# Side-chain requirements of a minibinder against a PaaI family thioesterase

The starting design was a 70-residue helical minibinder, modelled against a PaaI family thioesterase from *Faecalicatena contorta*.

Target sequence: MVDYERLLEHRNAVNKYASFMGIVTTEIKEGYARAEMQIRPEHENAVGTVHGGAIFSLADTSAGAAAASYGTKMTTVSSDFHYLSPAMGTERLYGEAKAIKHGKKMSTLEVEIFSDDKKLIAKGTFTYFNLGVPLFED

Starting design: SNFNFYGGGPLSVEQLKELAESLYEEVKKEDFGEDMARIKALYEKAMSTGAHDDFMAYFWAASDAFDKYN

The predicted pose of the binder on its target:
């Protein structure tokens, strides 16, 4: 049984790039994760829309957390990502990731990115290879 | 090799080959019946070409077999 509170705390503590971007994972459960990113001027271009790279970073973190929910080390082998609407005038962006296929060796997670008003900003699919090693050595 | 499991990043052909070889060692321990020949062919193609799509085809074929027979 995966300890999701331990996993959530661990991922928020050790993921330096996510922390640098202001991304916090807020929920993990089997095949699911949520994360959010507080928008800062450093995330924005000159016209105030959120940079696509920041949006992708939130998606990547959200999908990785959902993949990790299965308890083993997972590495990303592929992704597709689509930008559907500019993100502007929002205090936060939110990532929601759900497993759409979880096999013994390969998993596919779908992620959606929303602004404060629930507008769908971006959507993608992340594919993981299961390294077969437990996340925690207890 | 070090694999990133806290966020995405490109995998080198060497890293993809490492995953493929490790997975194939597991496949060889199984009896996947008629699927064994196809998985072997996909593995050998991926190792020969180094192409990302060939690795993906191999990974999925092996993964589906593990799910089907186990």
């Amino acid at each position: 049984m995966v300890d999701y509170e331990r996993l959530l705390e661990h991922r928020n503590a050790v993921n330096k790039y996510a922390s640098f971007m202001g991304i916090v994972t807020t929920e993990i459960k089997e095949g699911y994760a949520r994360a959010e990113m507080q928008i800062r001027p450093e995330h924005e271009n000159a016209v105030g829309t959120v940079h696509g790279g920041a949006i992708f970073s939130l998606a990547d973190t959200s999908a990785g957390a959902a993949a990790a929910s299965y308890g083993t080390k997972m590495t990303t082998v592929s992704s597709d990502f689509h930008y559907l609407s500019p993100a502007m005038g929002t205090e936060r962006l939110y990532g929601e990731a759900k497993a759409i296929k979880h096999g013994k060796k390969m998993s596919t997670l779908e992620v959606e990115i929303f602004s404060d008003d629930k507008k769908l900003i971006a959507k993608g699919t992340f594919t993981y290879f299961n390294l077969g090693v437990p996340l925690f050595e207890d | 090799s070090n694999f990133n499991f806290y966020g995405g990043g490109p995998l080198s052909v060497e890293q993809l080959k490492e995953l493929a070889e490790s997975l194939y060692e597991e496949v060889k321990k199984e009896d996947f019946g008629e699927d064994m020949a196809r998985i072997k062919a996909l593995y050998e193609k991926a190792m020969s070409t180094g192409a990302h799509d060939d690795f993906m085809a191999y990974f999925w074929a092996a993964s589906d077999a593990f799910d089907k027979y186990n």

The binder sat on the target in two ways. Its N-terminal loop ran past target H10, V14, N15, D60 and T75, held partly by backbone hydrogen bonds. Its first and third helices covered strand residues V77, M106 and F129 of the target and reached the lysine-rich stretch from K101 to K105. All structures and binding effects described here were computed, not measured.

## Y6→A and F59→E

The first trial replaced two aromatic residues of the binder. Y6, in the loop, hydrogen-bonded to target H10, lay against V14 and bonded through its backbone to N15. F59, in helix 3, rested on target M106 and F129. In the prediction, the change seemed to hurt badly. The variant could not be placed reliably, so no new contacts could be assigned. Removing a ring and bringing a charge to a nonpolar patch were both plausible costs.

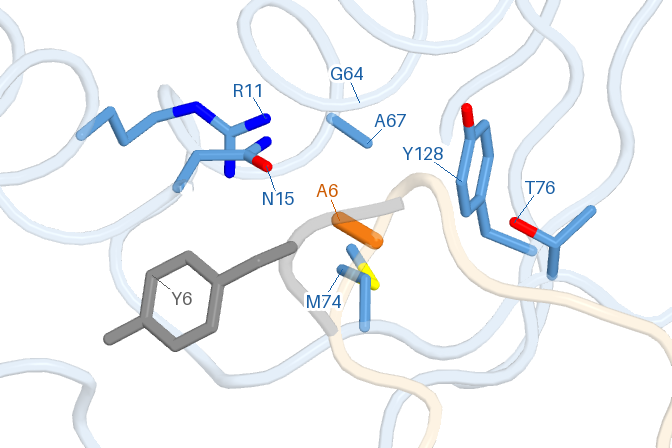
Y6→A laid onto the earlier pose near target R11, N15 and M74, with the old side chain gray, the new one orange and target residues blue. Throughout, dashed lines are the polar contacts of just the one model drawn; the text follows the consensus of the predictions, so the two can differ.

## Y6→D and L23→W

Binder Y6, the partner of target H10 and V14, became aspartate, while L23 in helix 1, which touched target K105 and F129, became tryptophan. The pair was expected to weaken the complex. D6 formed a salt bridge with target R11 and a hydrogen bond with N15, and W23 additionally reached M106. However, the loop lost backbone bonds to target R11 and D60, suggesting that the new contacts came at the expense of its seating.

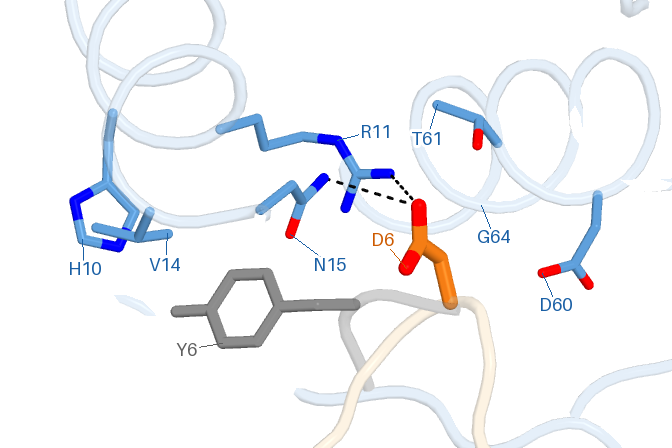
Y6→D among target H10, R11, V14, N15 and D60.

## E26→D and S63→E

In helix 1, binder E26 formed a salt bridge with target K105. In helix 3, S63 hydrogen-bonded to the backbone of target K105 and M106. Per the model, the mutations probably enhanced recognition of the target, and both were carried forward. D26 kept the salt bridge, while E63 extended the backbone bonding to target K104 and touched K101 and G103. Binder D67 replaced D64 as the partner of K101. A carboxylate suits the backbone amides of a loop flanked by lysines, which may explain the gain, although neither mutation was tested alone.

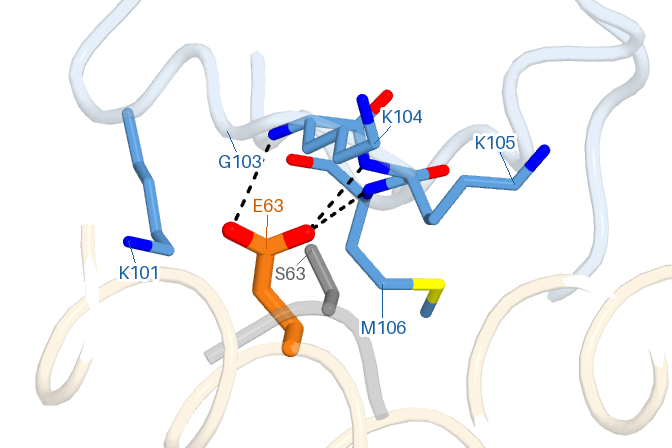
S63→E beside target K101 and G103 to M106.

## Y6→F and L23→Y

This trial removed the hydroxyl from binder Y6, which now touched target R11 as well as H10 and V14, and put tyrosine in place of L23, beside target K105 and F129. The computed call was that binding was sharply down from the best design so far. F6 touched only target R11, Y23 added K104, and the loop lost backbone bonds to T75, R11 and D60. The missing hydrogen bond to H10 may have loosened the loop, though the bulkier Y23 could also have contributed.

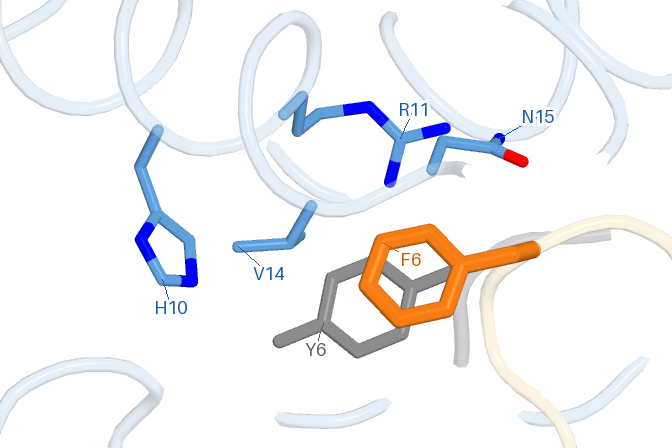
Y6→F with target H10, R11, V14 and N15.

## F3→L and E63→L

Leucine replaced both binder F3, which lay on target T75 and L131, and E63, which bonded to the target backbone from K104 to M106. Assessed against the target, the variant showed a large predicted loss in affinity. No dependable binding arrangement emerged. A leucine side chain cannot accept hydrogen bonds and offers less surface than a phenyl ring, so either site might have suffered.

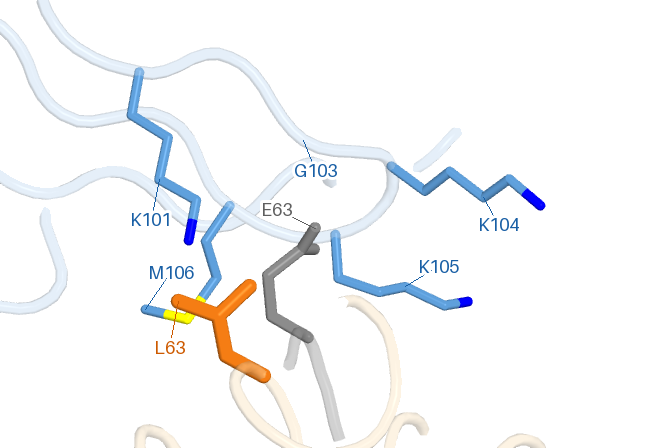
E63→L next to target K101 and G103 to M106.

## Y6→W and L23→F

Binder Y6, against target H10, R11 and V14, was enlarged to tryptophan, and L23, against target K105 and F129, to phenylalanine. The change seemed to hurt modelled binding greatly. F23 kept the leucine's partners, but the binder shifted, leaving W6 only grazing target Y17 and the loop without its contacts to T75 and L131. The indole may have fitted poorly where tyrosine had sat.

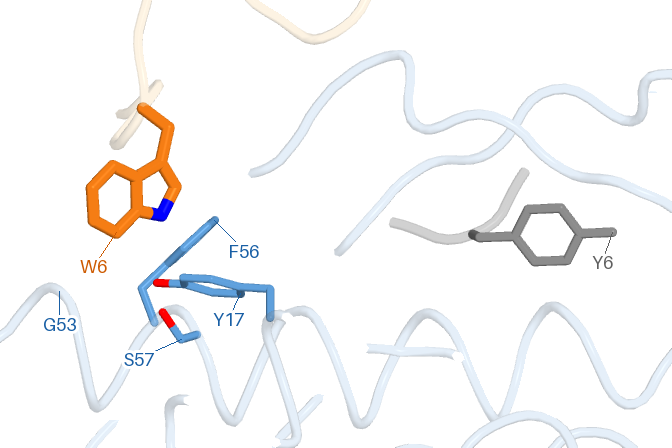
Y6→W near target Y17, G53, F56 and S57, with the old binder laid onto the new pose.

## G8→N and E63→V

The backbone of binder G8 hydrogen-bonded to target D60, while E63 engaged the target backbone from K104 to M106. Mutating both was expected to weaken the complex severely. The resulting placement was too uncertain to interpret. In principle, asparagine could restrict a loop conformation open to glycine, and valine both lacks a carboxylate and is less suited to a helix.

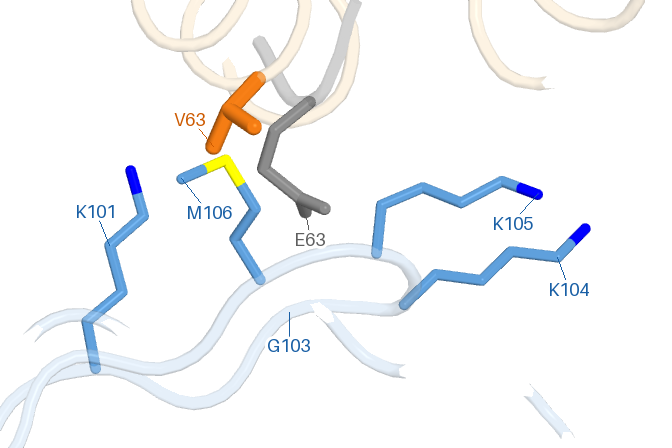
E63→V facing target K101 and G103 to M106.

## F3→W and L11→M

Both mutations fell in the binder's loop, where F3 contacted target T75 and L131, and L11 contacted V77. According to the model, they probably impaired recognition. W3 kept the same partners, M11 moved to target T75, and backbone bonds to T75 and N15 disappeared. Accommodating the larger ring or the longer chain may have pulled the loop out of register.

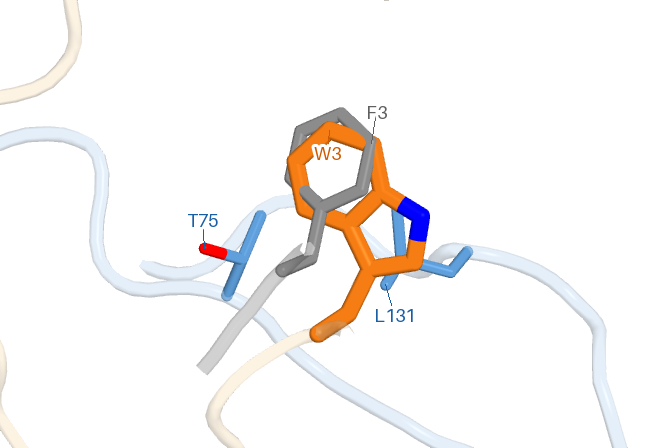
F3→W against target T75 and L131.

## G7→P and F66→L

Binder G7 only brushed target D60, whereas F66, in helix 3, lay along target K104 and K105. With proline and leucine in their places, the call was that predicted binding was down. Each new residue kept its predecessor's contacts, but the loop lost packing against target T75 and K73 and a backbone bond to R11. This pattern was consistent with proline constraining the loop, although L66 could not be excluded as a cause.

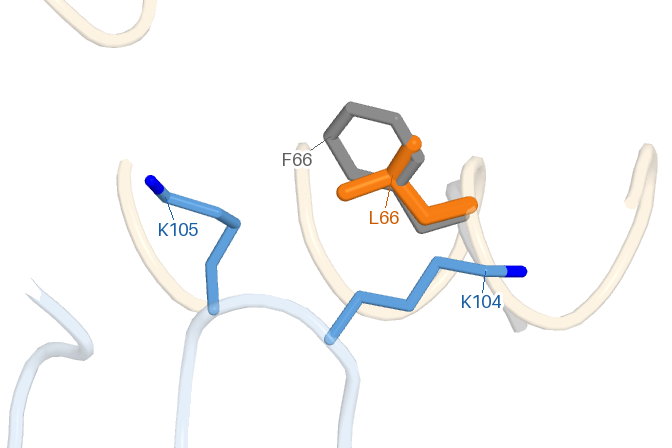
F66→L alongside target K104 and K105.

## W60→D and F66→L

Two rings were removed from helix 3: binder W60, which covered target K101, M106 and T127, and F66, which lay on K104 and K105. The variant registered a large loss in computed affinity. Neither replacement kept a stable contact with the target. Since L66 had stayed in contact in the preceding trial, exchanging the broad indole for a short, charged group plausibly loosened this part of the helix.

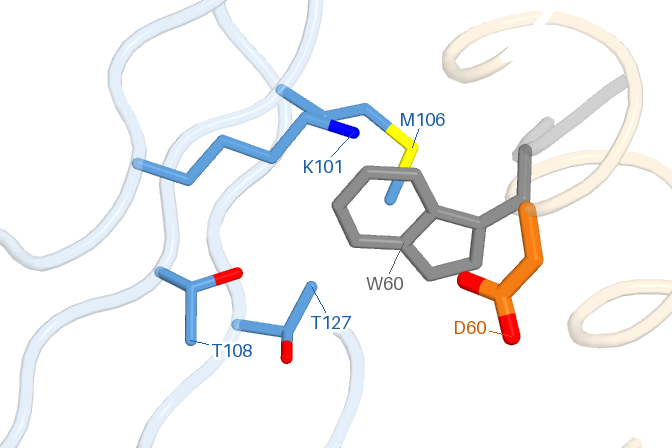
Binder W60→D opposite target K101, M106, T108 and T127.

## L11→I

Binder L11, the loop residue resting on target V77, was changed to its isomer. The change seemed to help predicted binding, and it joined D26 and E63 in the best design so far. I11 itself only skimmed target T76 and V77. Elsewhere, binder F5 exchanged target L131 for L135 and binder M56 regained T127, while loop contacts with target R11 were lost. These contacts did not clearly explain the gain; branching nearer the backbone may have favored a useful loop shape.

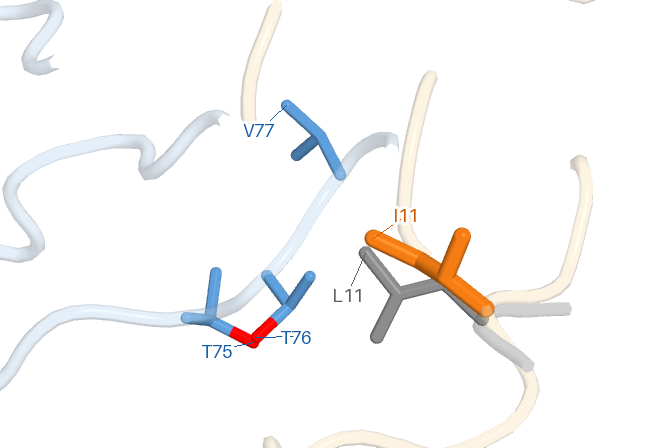
L11→I by target T75, T76 and V77.

## F5→Y

A hydroxyl was added to binder F5, which sat against target K73 and L135. This mutation was expected to leave the strength of the complex about unchanged, and it was not kept. Y5 preserved the packing and added a hydrogen bond to K73. Such a bond may gain little when both groups could otherwise bond to water.

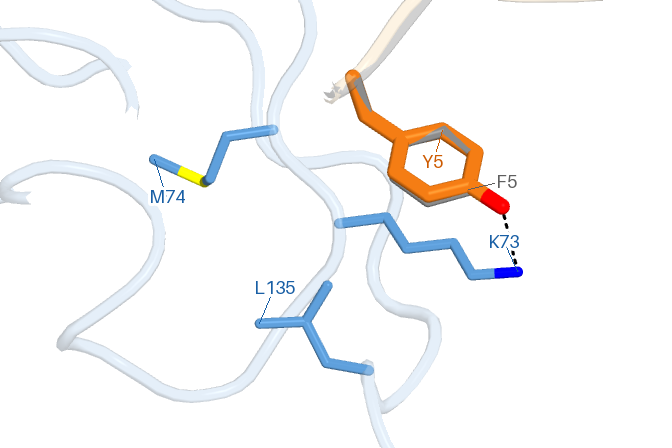
F5→Y with target K73, M74 and L135.

## F3→Y and L19→F

Binder F3 lay on target T75 and L131, and L19, in helix 1, touched F129. Per the model, these mutations probably impaired recognition severely. F19 spread across target T75, V77, F129 and L131, while Y3 made no lasting contact and binder Y6 lost its hydrogen bond to target H10. Because F19 took over the former partners of F3, the helix may have crowded out the loop, although the new hydroxyl could also have mattered.

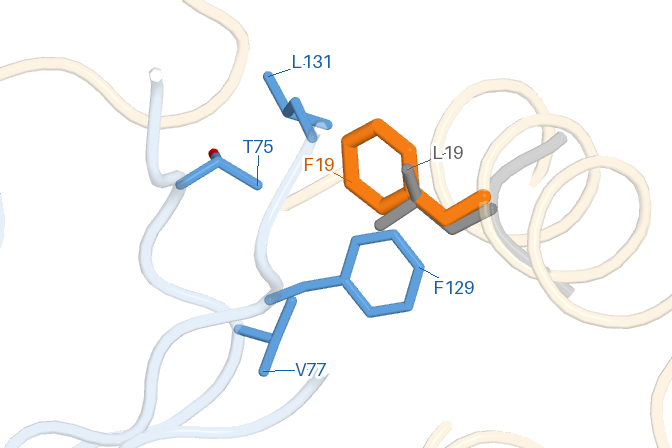
L19→F amid target T75, V77, F129 and L131.

## N4→Y

Tyrosine replaced binder N4, whose backbone hydrogen-bonded to target T75. The model's call for this mutation was that binding was down. Y4 leaned on target K73, while binder F5 lost K73 and L135 and binder F3 lost T75. The new ring apparently displaced its neighbors, so side-chain size seemed to matter even at a position that bonded through its backbone.

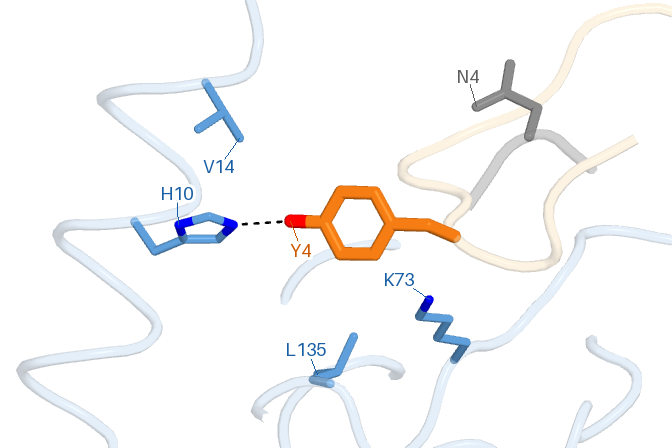
N4→Y near target H10, V14, K73 and L135, with the old binder laid onto the new pose.

## G7→D and M56→L

Binder G7 lightly touched target D60 and T76, and M56, in helix 3, lay over V77, S78 and T127. Evaluated against the target, the double variant showed a large predicted drop in affinity. The binder shifted: L56 kept V77 and S78 but not T127, D7 grazed target N15 and D60, and the loop let go of T75 and K73. Repulsion between D7 and target D60 was one possible cause, and the shorter reach of leucine another.

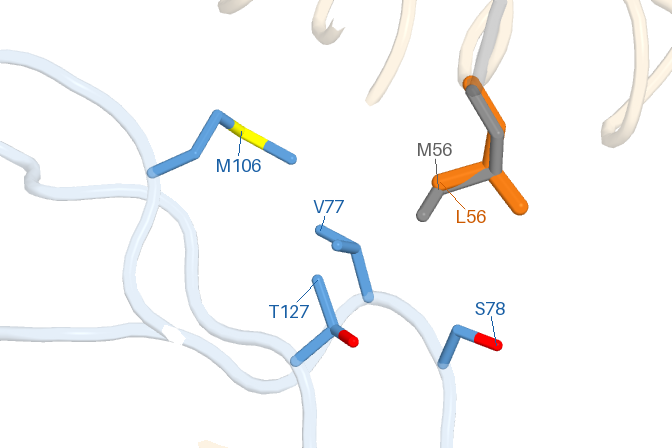
M56→L over target V77, S78, M106 and T127.

## F5→I and D26→E

Binder F5, against target K73 and L135, became isoleucine, and D26, paired with target K105, returned to glutamate. The change seemed to help computed binding, and both mutations entered the best design so far. I5 contacted target K73 and M74, while E26 added packing against K105 to its salt bridge; binder M56 lost T127. A more compact loop residue, a longer acid, or both could have accounted for the improvement.

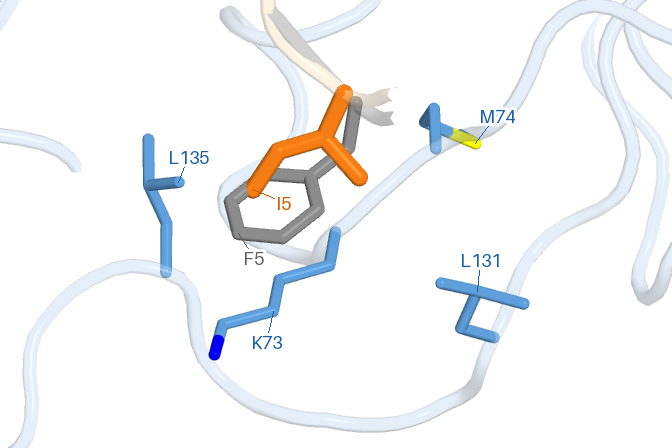
F5→I among target K73, M74, L131 and L135.

## Y6→V

Binder Y6, still engaged with target H10, V14 and N15, was next mutated alone. Valine was expected to weaken the complex greatly. V6 made only glancing contact with target T76, and the loop lost its backbone bond to T75 and its packing on M74. This trial isolated the importance of the tyrosine, whose ring and hydroxyl together probably anchored the loop.

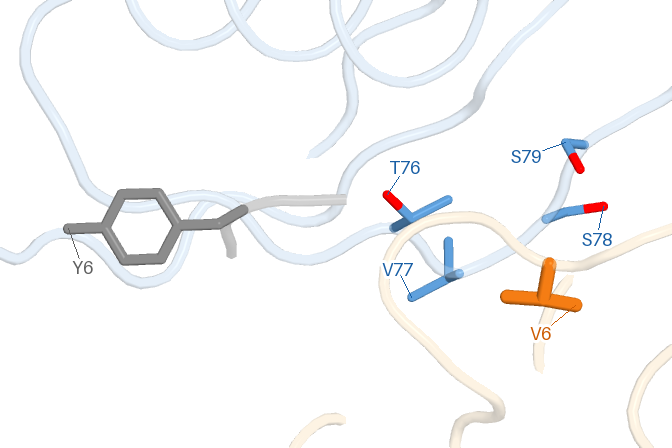
Y6→V near target T76 to S79, with the old binder laid onto the new pose.

## E63→S and F66→Y

Binder E63, bonded to the target backbone from K104 to M106, reverted to serine, and F66, on target K104 and K105, gained a hydroxyl. In the model, the pair probably impaired recognition. Y66 retained its partners, but S63 no longer reached target K101, G103 or K104, and the K101 salt bridge passed from binder D67 back to D64. The shorter reach of serine offered a likely, though not isolated, explanation.

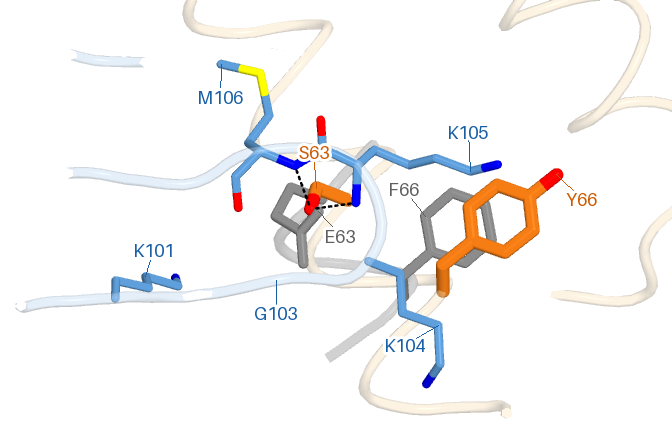
E63→S and F66→Y beside target K101 and G103 to M106.

## F59→W

Binder F59, which rested on target M106 and F129, was enlarged to tryptophan. Against the target, this variant showed a loss in predicted affinity. W59 kept those partners and added V77, while binder F66 lost target K105. The contacts gave no clear explanation, although the indole may have disturbed how helix 3 lay.

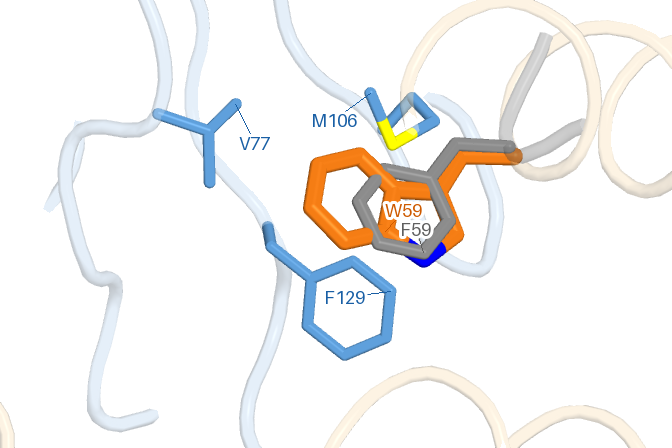
F59→W against target V77, M106 and F129.

## The resulting design: F5→I, L11→I and S63→E

The overall best design came from the trial of F5→I and D26→E. With position 26 restored, it differed from the start by F5→I, L11→I and S63→E. It was predicted to bind far better than the starting design, and its interface was modelled with confidence.

Final design: SNFNIYGGGPISVEQLKELAESLYEEVKKEDFGEDMARIKALYEKAMSTGAHDDFMAYFWAAEDAFDKYN

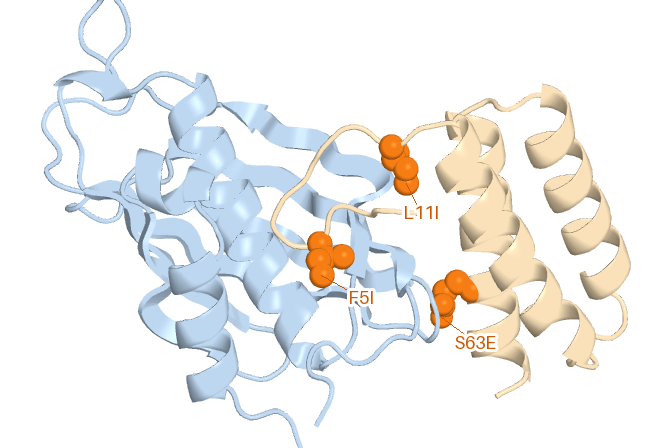
The whole final complex, with the target pale blue, the binder pale orange and the side chains that differ from the start as orange spheres.

In the binder's loop, the predictions favored tyrosine at position 6, against target H10 and V14; every variant lacking it fared worse. They preferred isoleucine to leucine at 11 and asparagine to tyrosine at 4. Position 5, beside target K73, was more tolerant, accepting phenylalanine, tyrosine or isoleucine. The best design also kept F3 on target T75 and L131, and glycines at 7 and 8 near target D60, although these were only mutated in pairs.

On the binder's helices, the favored design placed nonpolar L19, L23, M56, F59 and W60 over the target surface around V77, M106, T127 and F129, with F66 along K104 and K105. Acidic residues met the lysine-rich stretch: binder E26 paired with target K105, binder D67 paired with target K101, and binder E63 bonded to the target backbone from K104 to M106.

The predictions disfavored tryptophan at binder position 59 and, on the weaker evidence of paired mutations, rings at 19 or 23, acids at 7, 59 or 60, and nonpolar residues at 63. Across the trials, they rarely rewarded a larger side chain for its new contacts when the N-terminal loop lost its seating in exchange.